Fitting a nanobody to a helical face of a Paraburkholderia monooxygenase family protein

A surface that mixes small aliphatic side chains with long charged ones poses a double problem: a binder must cover the nonpolar groups closely while leaving the polar ones access to water or a partner. The site considered here, on an antibiotic biosynthesis monooxygenase family protein from Paraburkholderia, is a largely helical face of this kind, and the binder is a nanobody. All structures and binding effects described are computed predictions, not experimental measurements.

Target sequence: MIEMATFEVMAGEAERFEAVFGAVGRLLASSRGHAGHRLLRDMNDCGRFVLIVDWRDGGGGAASFRDSGRLAQVRALLEPFHRLSPSLTFFSDVDTAADTAGLSPWKSHCAD

Starting nanobody: QVQLQESGGGLVQAGGSLRLSCAASGRTDEHDLIGWFRQAPGKEREFVATVIWDIDYDVYADFVKGRFTLSRDNAKNMVYLQMNSLKPEDTAVYYCGAFHVRPDDPGGLPYDYWGQGTQVTVSS

Residues are numbered sequentially along each chain, without an antibody numbering scheme. In the starting model, the binder's CDR2 loop covers the target's Val20, Leu77 and Phe81, while its framework residues Phe37 and Phe47 lie around target Gln73. Acidic residues in CDR1 and CDR3 pair with the target's Arg26 and Arg70. All mutations are in the binder, and each variant is built from the best design so far.

If the binder is given threonine 50 to alanine, tyrosine 57 to phenylalanine, tyrosine 111 to glutamine and aspartate 112 to threonine, it is expected to bind much worse. In the starting CDR2, Thr50 hydrogen-bonds to target Gln73, and Tyr57 lies against Val20, Leu77 and Phe81 while bonding to the Leu77 backbone. Both hydroxyls disappear, as does the charge that pairs Asp112 with Arg70. These losses may add up, but the variant has no reliable pose to inspect.

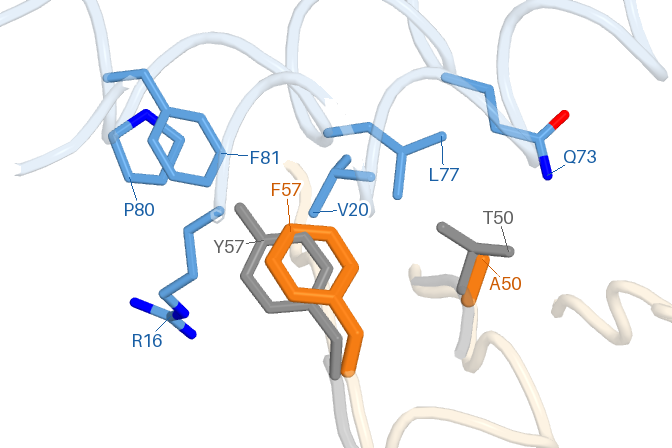
Tyrosine 57 to phenylalanine and threonine 50 to alanine, overlaid on the earlier pose near Gln73, Leu77 and Phe81, with old side chains gray, new ones orange and target residues blue. Each close-up shows one of several predicted models, with close polar atoms joined by dashes; the discussion ignores those that don't recur across predictions.

Relative to the starting design, the variant with tyrosine 57 to aspartate and valine 59 to serine is predicted to bind far more weakly. Val59 normally rests on the target's Ala76 and Leu77, so both mutations put small polar groups against a nonpolar patch. The cost of stripping water from them may explain why no convincing complex emerges.

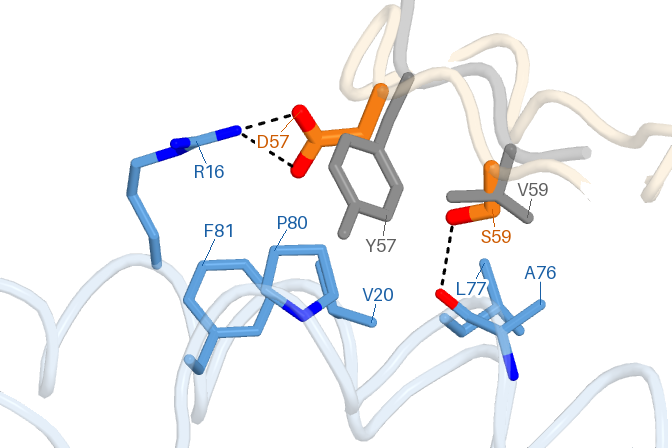
Tyrosine 57 to aspartate and valine 59 to serine, near target Val20, Ala76, Leu77 and Phe81.

The predicted effect of aspartate 32 to glutamine, isoleucine 52 to tryptophan, tyrosine 57 to isoleucine and proline 110 to serine is strongly detrimental. Ile52 fits among the target's Val20, Ala23 and Leu77, where an indole may be too large. Glutamine cannot keep the salt bridge from Asp32 to Arg26, and the Tyr57 ring is gone. The new contacts cannot be modelled reliably.

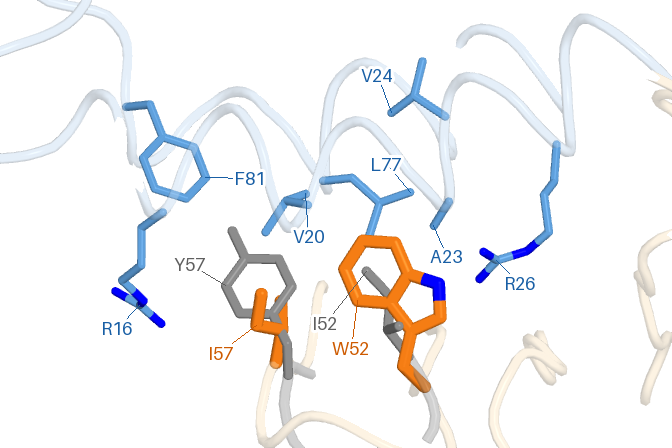
Isoleucine 52 to tryptophan and tyrosine 57 to isoleucine, overlaid on the earlier pose near Val20, Ala23 and Leu77.

In the variant combining aspartate 32 to isoleucine, leucine 33 to tryptophan, tyrosine 57 to leucine and proline 110 to glutamate, predicted recognition is much poorer. Leucine keeps position 57 hydrophobic but offers no side-chain hydrogen bond. The Arg26 salt bridge is also forfeited, and tryptophan may crowd the target's Ala23 and Leu27, which Leu33 covers. With the pose uncertain, these remain inferences.

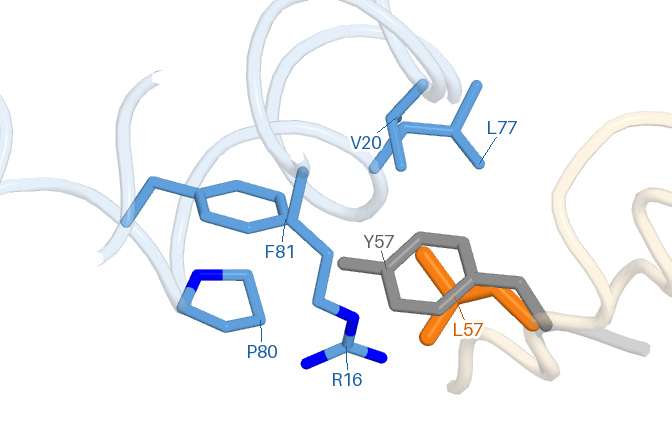
Tyrosine 57 to leucine, overlaid on the earlier pose near Val20, Leu77 and Phe81.

Tyrosine 57 to glycine with aspartate 112 to asparagine is computed to be very harmful. Glycine leaves no side chain to cover the target's nonpolar patch, and asparagine has no charge to offer Arg70. The model finds no dependable placement.

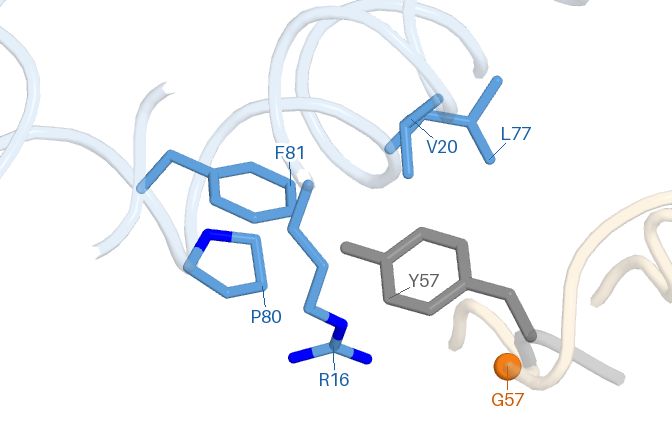
Tyrosine 57 to glycine, overlaid on the earlier pose near Val20, Leu77 and Phe81.

Given aspartate 32 to tryptophan, valine 59 to threonine, tyrosine 111 to phenylalanine and aspartate 112 to serine, the binder is expected to bind much less well. Tyr57 is retained, yet the pose is again unresolved. Removing the acidic partners of both target arginines, while placing a hydroxyl beside Ala76 and Leu77, may be too much at once.

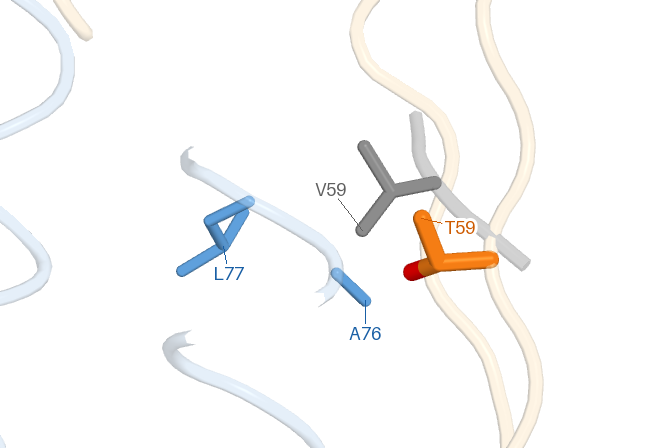
Valine 59 to threonine, beside target Ala76 and Leu77.

Compared with the starting design, the variant with aspartate 32 to glutamate, tryptophan 53 to leucine, phenylalanine 99 to leucine and aspartate 112 to serine is predicted to bind better. Glu32, longer by one methylene, keeps the Arg26 salt bridge and also packs against that arginine and Ala23. Leu99 reaches Arg26 as well as Leu27, and Ser112 trades the Arg70 salt bridge for a hydrogen bond. Position 53 has no lasting contact in either form. Elsewhere, the binder's Pro110 meets Arg26 and its Trp114 meets Arg70, while Leu33 leaves Ala23. Closer packing around the arginines may account for the gain, though no single mutation can be credited. All four are carried forward.

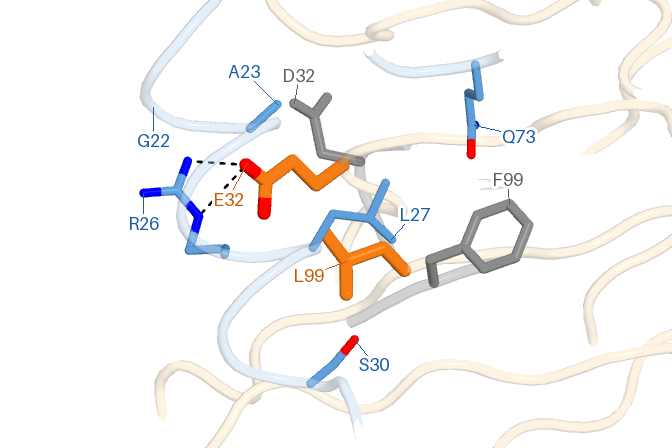
Phenylalanine 99 to leucine and aspartate 32 to glutamate, near target Ala23, Arg26 and Leu27.

The expected effect of glutamate 32 to aspartate, leucine 33 to methionine, isoleucine 55 to leucine and tyrosine 57 to phenylalanine is a large loss of affinity. Asp32 keeps only the salt bridge. Met33 reaches the target's Ala23, Leu55 adds Ala19, and Phe57 adds Arg16 and Pro80 but loses the bond to the Leu77 backbone. The binder shifts, pulling Phe37 off Gly69 and Gln73, and Phe47 off Ala72. The new packing apparently fails to compensate.

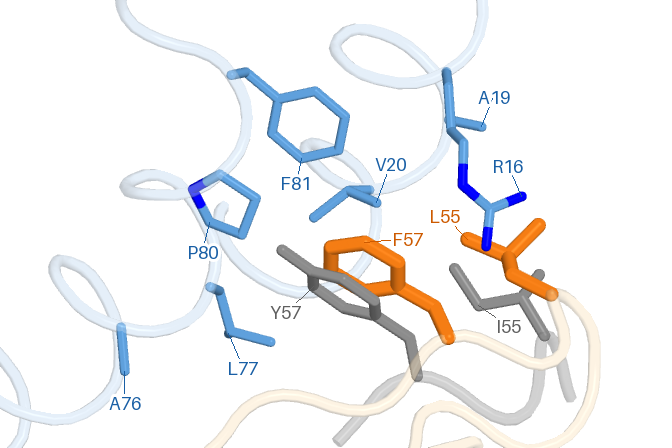
Tyrosine 57 to phenylalanine and isoleucine 55 to leucine, near target Ala19, Val20, Leu77 and Phe81.

With glutamate 32 to aspartate and leucine 99 to tryptophan, modelled recognition falls far below that of the best design so far. Asp32 has no stable target contact, and Trp99 touches Leu27 but not Arg26. As the pose moves, the binder's Leu33 regains Ala23, but Pro110 and Trp114 lose their arginine contacts. A shorter acid and a bulkier ring seem to undo the fit around Arg26.

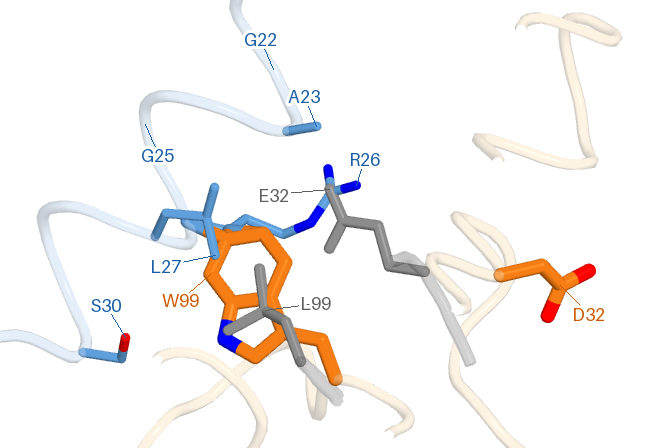
Leucine 99 to tryptophan and glutamate 32 to aspartate, near target Ala23, Arg26 and Leu27.

Tyrosine 57 to arginine with leucine 99 to valine is predicted to be severely detrimental. Arginine brings a charge to the nonpolar patch around target Leu77, and valine may be too short to span Arg26 and Leu27. No trustworthy pose is available to test either idea.

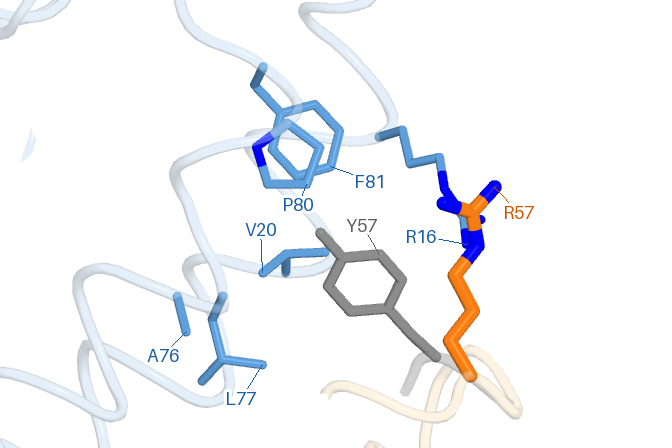
Tyrosine 57 to arginine, overlaid on the earlier pose near Val20, Leu77 and Phe81.

If the binder receives isoleucine 52 to lysine, tyrosine 57 to phenylalanine, valine 59 to isoleucine and proline 110 to glutamine, it is expected to bind far worse. Lysine puts a charge among aliphatic target residues, the Tyr57 hydroxyl is lost, and glutamine replaces a ring seated on Arg26, Ala29 and Ser30. Any of these could contribute, and the binding geometry remains undetermined.

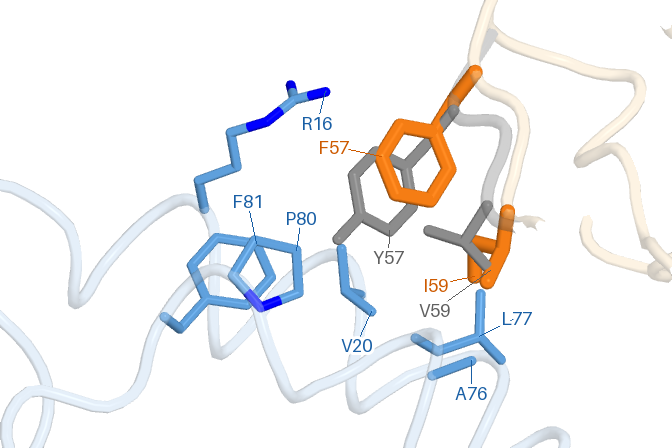
Tyrosine 57 to phenylalanine and valine 59 to isoleucine, overlaid on the earlier pose near Ala76, Leu77 and Phe81.

Relative to the best design so far, the variant with glycine 35 to valine and tyrosine 111 to alanine is predicted to bind about the same. Val35 packs against target Gln73, which glycine only grazes, but the binder's Phe37 loses Gln73 and its Ile55 loses Val20, so the changes may cancel. Position 111 merely brushes Ser30 in either form. Neither mutation is kept.

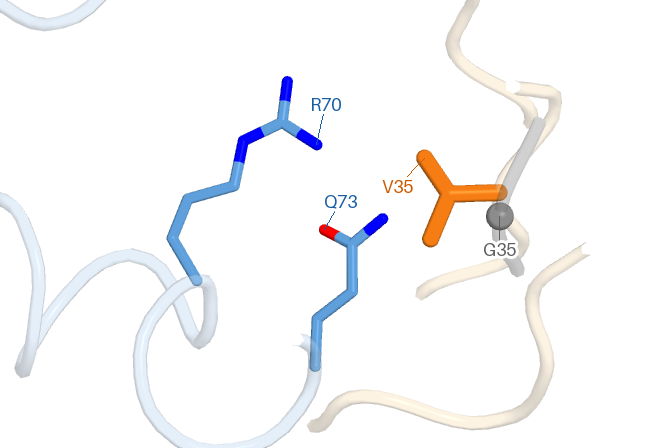
Glycine 35 to valine, near target Arg70 and Gln73.

The computed effect of glutamate 30 to serine with glycine 107 to asparagine is beneficial. Neither position, in CDR1 and CDR3 respectively, touches the target consistently before or after, so direct contacts do not explain the gain. Both mutations are carried forward. In this model, the binder's Ser112 hydrogen-bonds to target Ser30, and Glu32 also bonds to the Ala23 backbone.

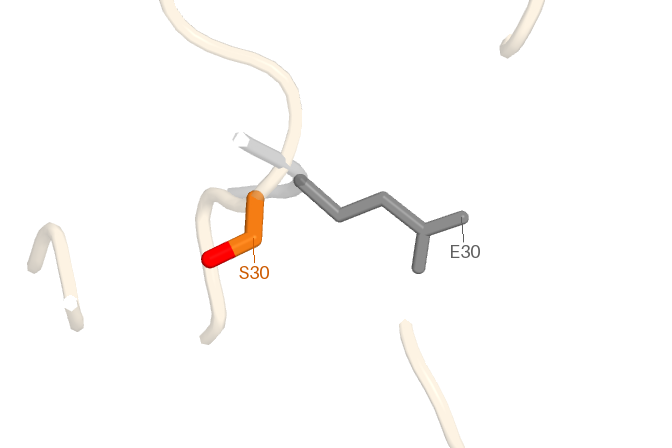
Glutamate 30 to serine, with no target residue close enough to be drawn.

In the variant with leucine 33 to alanine, alanine 98 to isoleucine, tyrosine 111 to asparagine and serine 112 to leucine, predicted recognition is far poorer. Alanine shortens the side chain resting on target Leu27, isoleucine adds bulk near Arg70, and leucine cannot bond to Ser30. Without a settled pose, their contributions remain unclear.

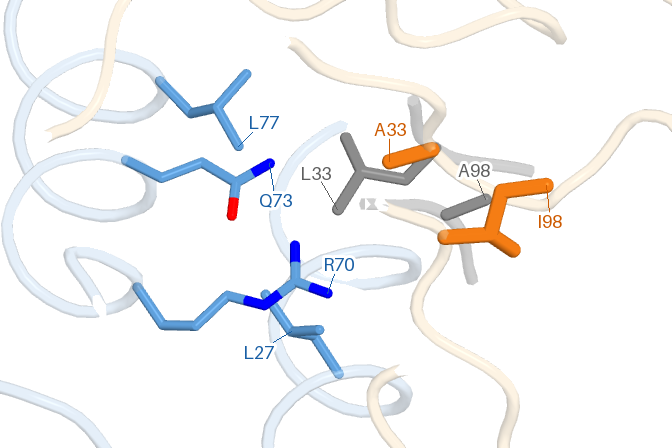
Leucine 33 to alanine and alanine 98 to isoleucine, overlaid on the earlier pose near Leu27, Arg70 and Gln73.

Glutamate 32 to leucine, threonine 50 to tyrosine, isoleucine 55 to leucine and tyrosine 57 to valine together are expected to weaken binding greatly. The Arg26 salt bridge and the tyrosine's bond to Leu77 become impossible, and a large ring may not fit where Thr50 meets Gln73. No credible complex is obtained.

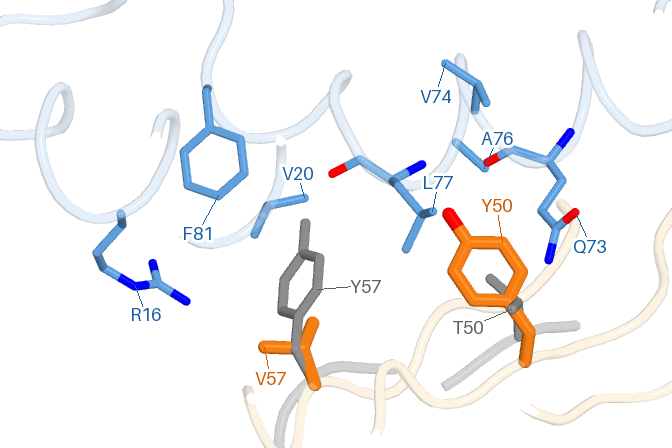
Tyrosine 57 to valine and threonine 50 to tyrosine, overlaid on the earlier pose near Val20, Gln73 and Leu77.

Given leucine 33 to tyrosine, isoleucine 52 to leucine, tyrosine 57 to phenylalanine and leucine 99 to phenylalanine, the binder is predicted to bind much worse. Two aromatic rings now compete for the space by target Leu27, while CDR2 changes shape and loses its bond to the Leu77 backbone. Crowding is plausible, but the pose is too uncertain to show it.

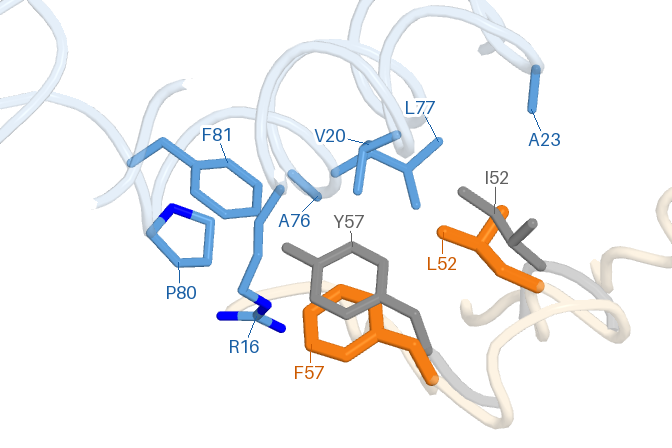
Tyrosine 57 to phenylalanine and isoleucine 52 to leucine, overlaid on the earlier pose near Val20, Ala23 and Leu77.

The best design overall carries Ser30, Glu32, Leu53, Leu99, Asn107 and Ser112. Its interface is modelled with confidence, and it is predicted to bind far better than the starting nanobody.

Final sequence: QVQLQESGGGLVQAGGSLRLSCAASGRTDSHELIGWFRQAPGKEREFVATVILDIDYDVYADFVKGRFTLSRDNAKNMVYLQMNSLKPEDTAVYYCGALHVRPDDPNGLPYSYWGQGTQVTVSS

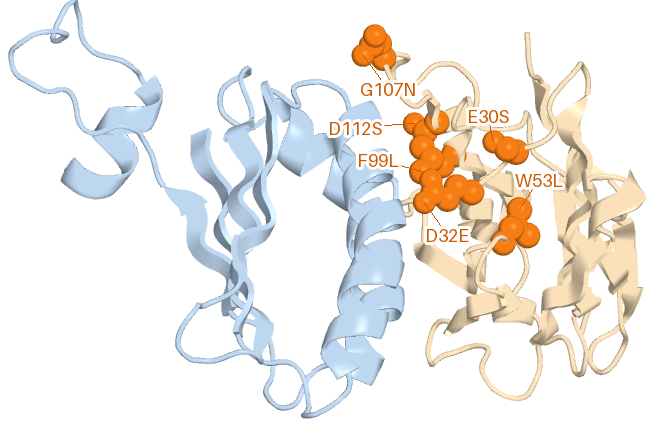
The final complex, with the target pale blue, the binder pale orange and side chains that differ from the start as orange spheres.

The predictions favor a binder that covers the target's Val20, Ala76, Leu77 and Phe81 with aliphatic residues at positions 52, 55 and 59 and a tyrosine at 57. Every variant replacing that tyrosine, even with phenylalanine, fares much worse, which suggests a role for its hydrogen bond, although it is never mutated alone. Thr50 supplies a small polar partner for target Gln73, flanked by the binder's Phe37 and Phe47.

Around the target's Arg26 and Leu27, the models favor a long acidic side chain at binder position 32, leucines at 33 and 99, and proline at 110. Serine suffices at 112, with Trp114 resting against target Arg70, and position 111 appears to tolerate a small residue. The predictions argue against charged or small polar groups on the nonpolar patch, bulky rings at positions 33, 50, 52 and 99, and leaving Arg26 without an acidic partner, with the caution that each lesson comes from mutations made in combination.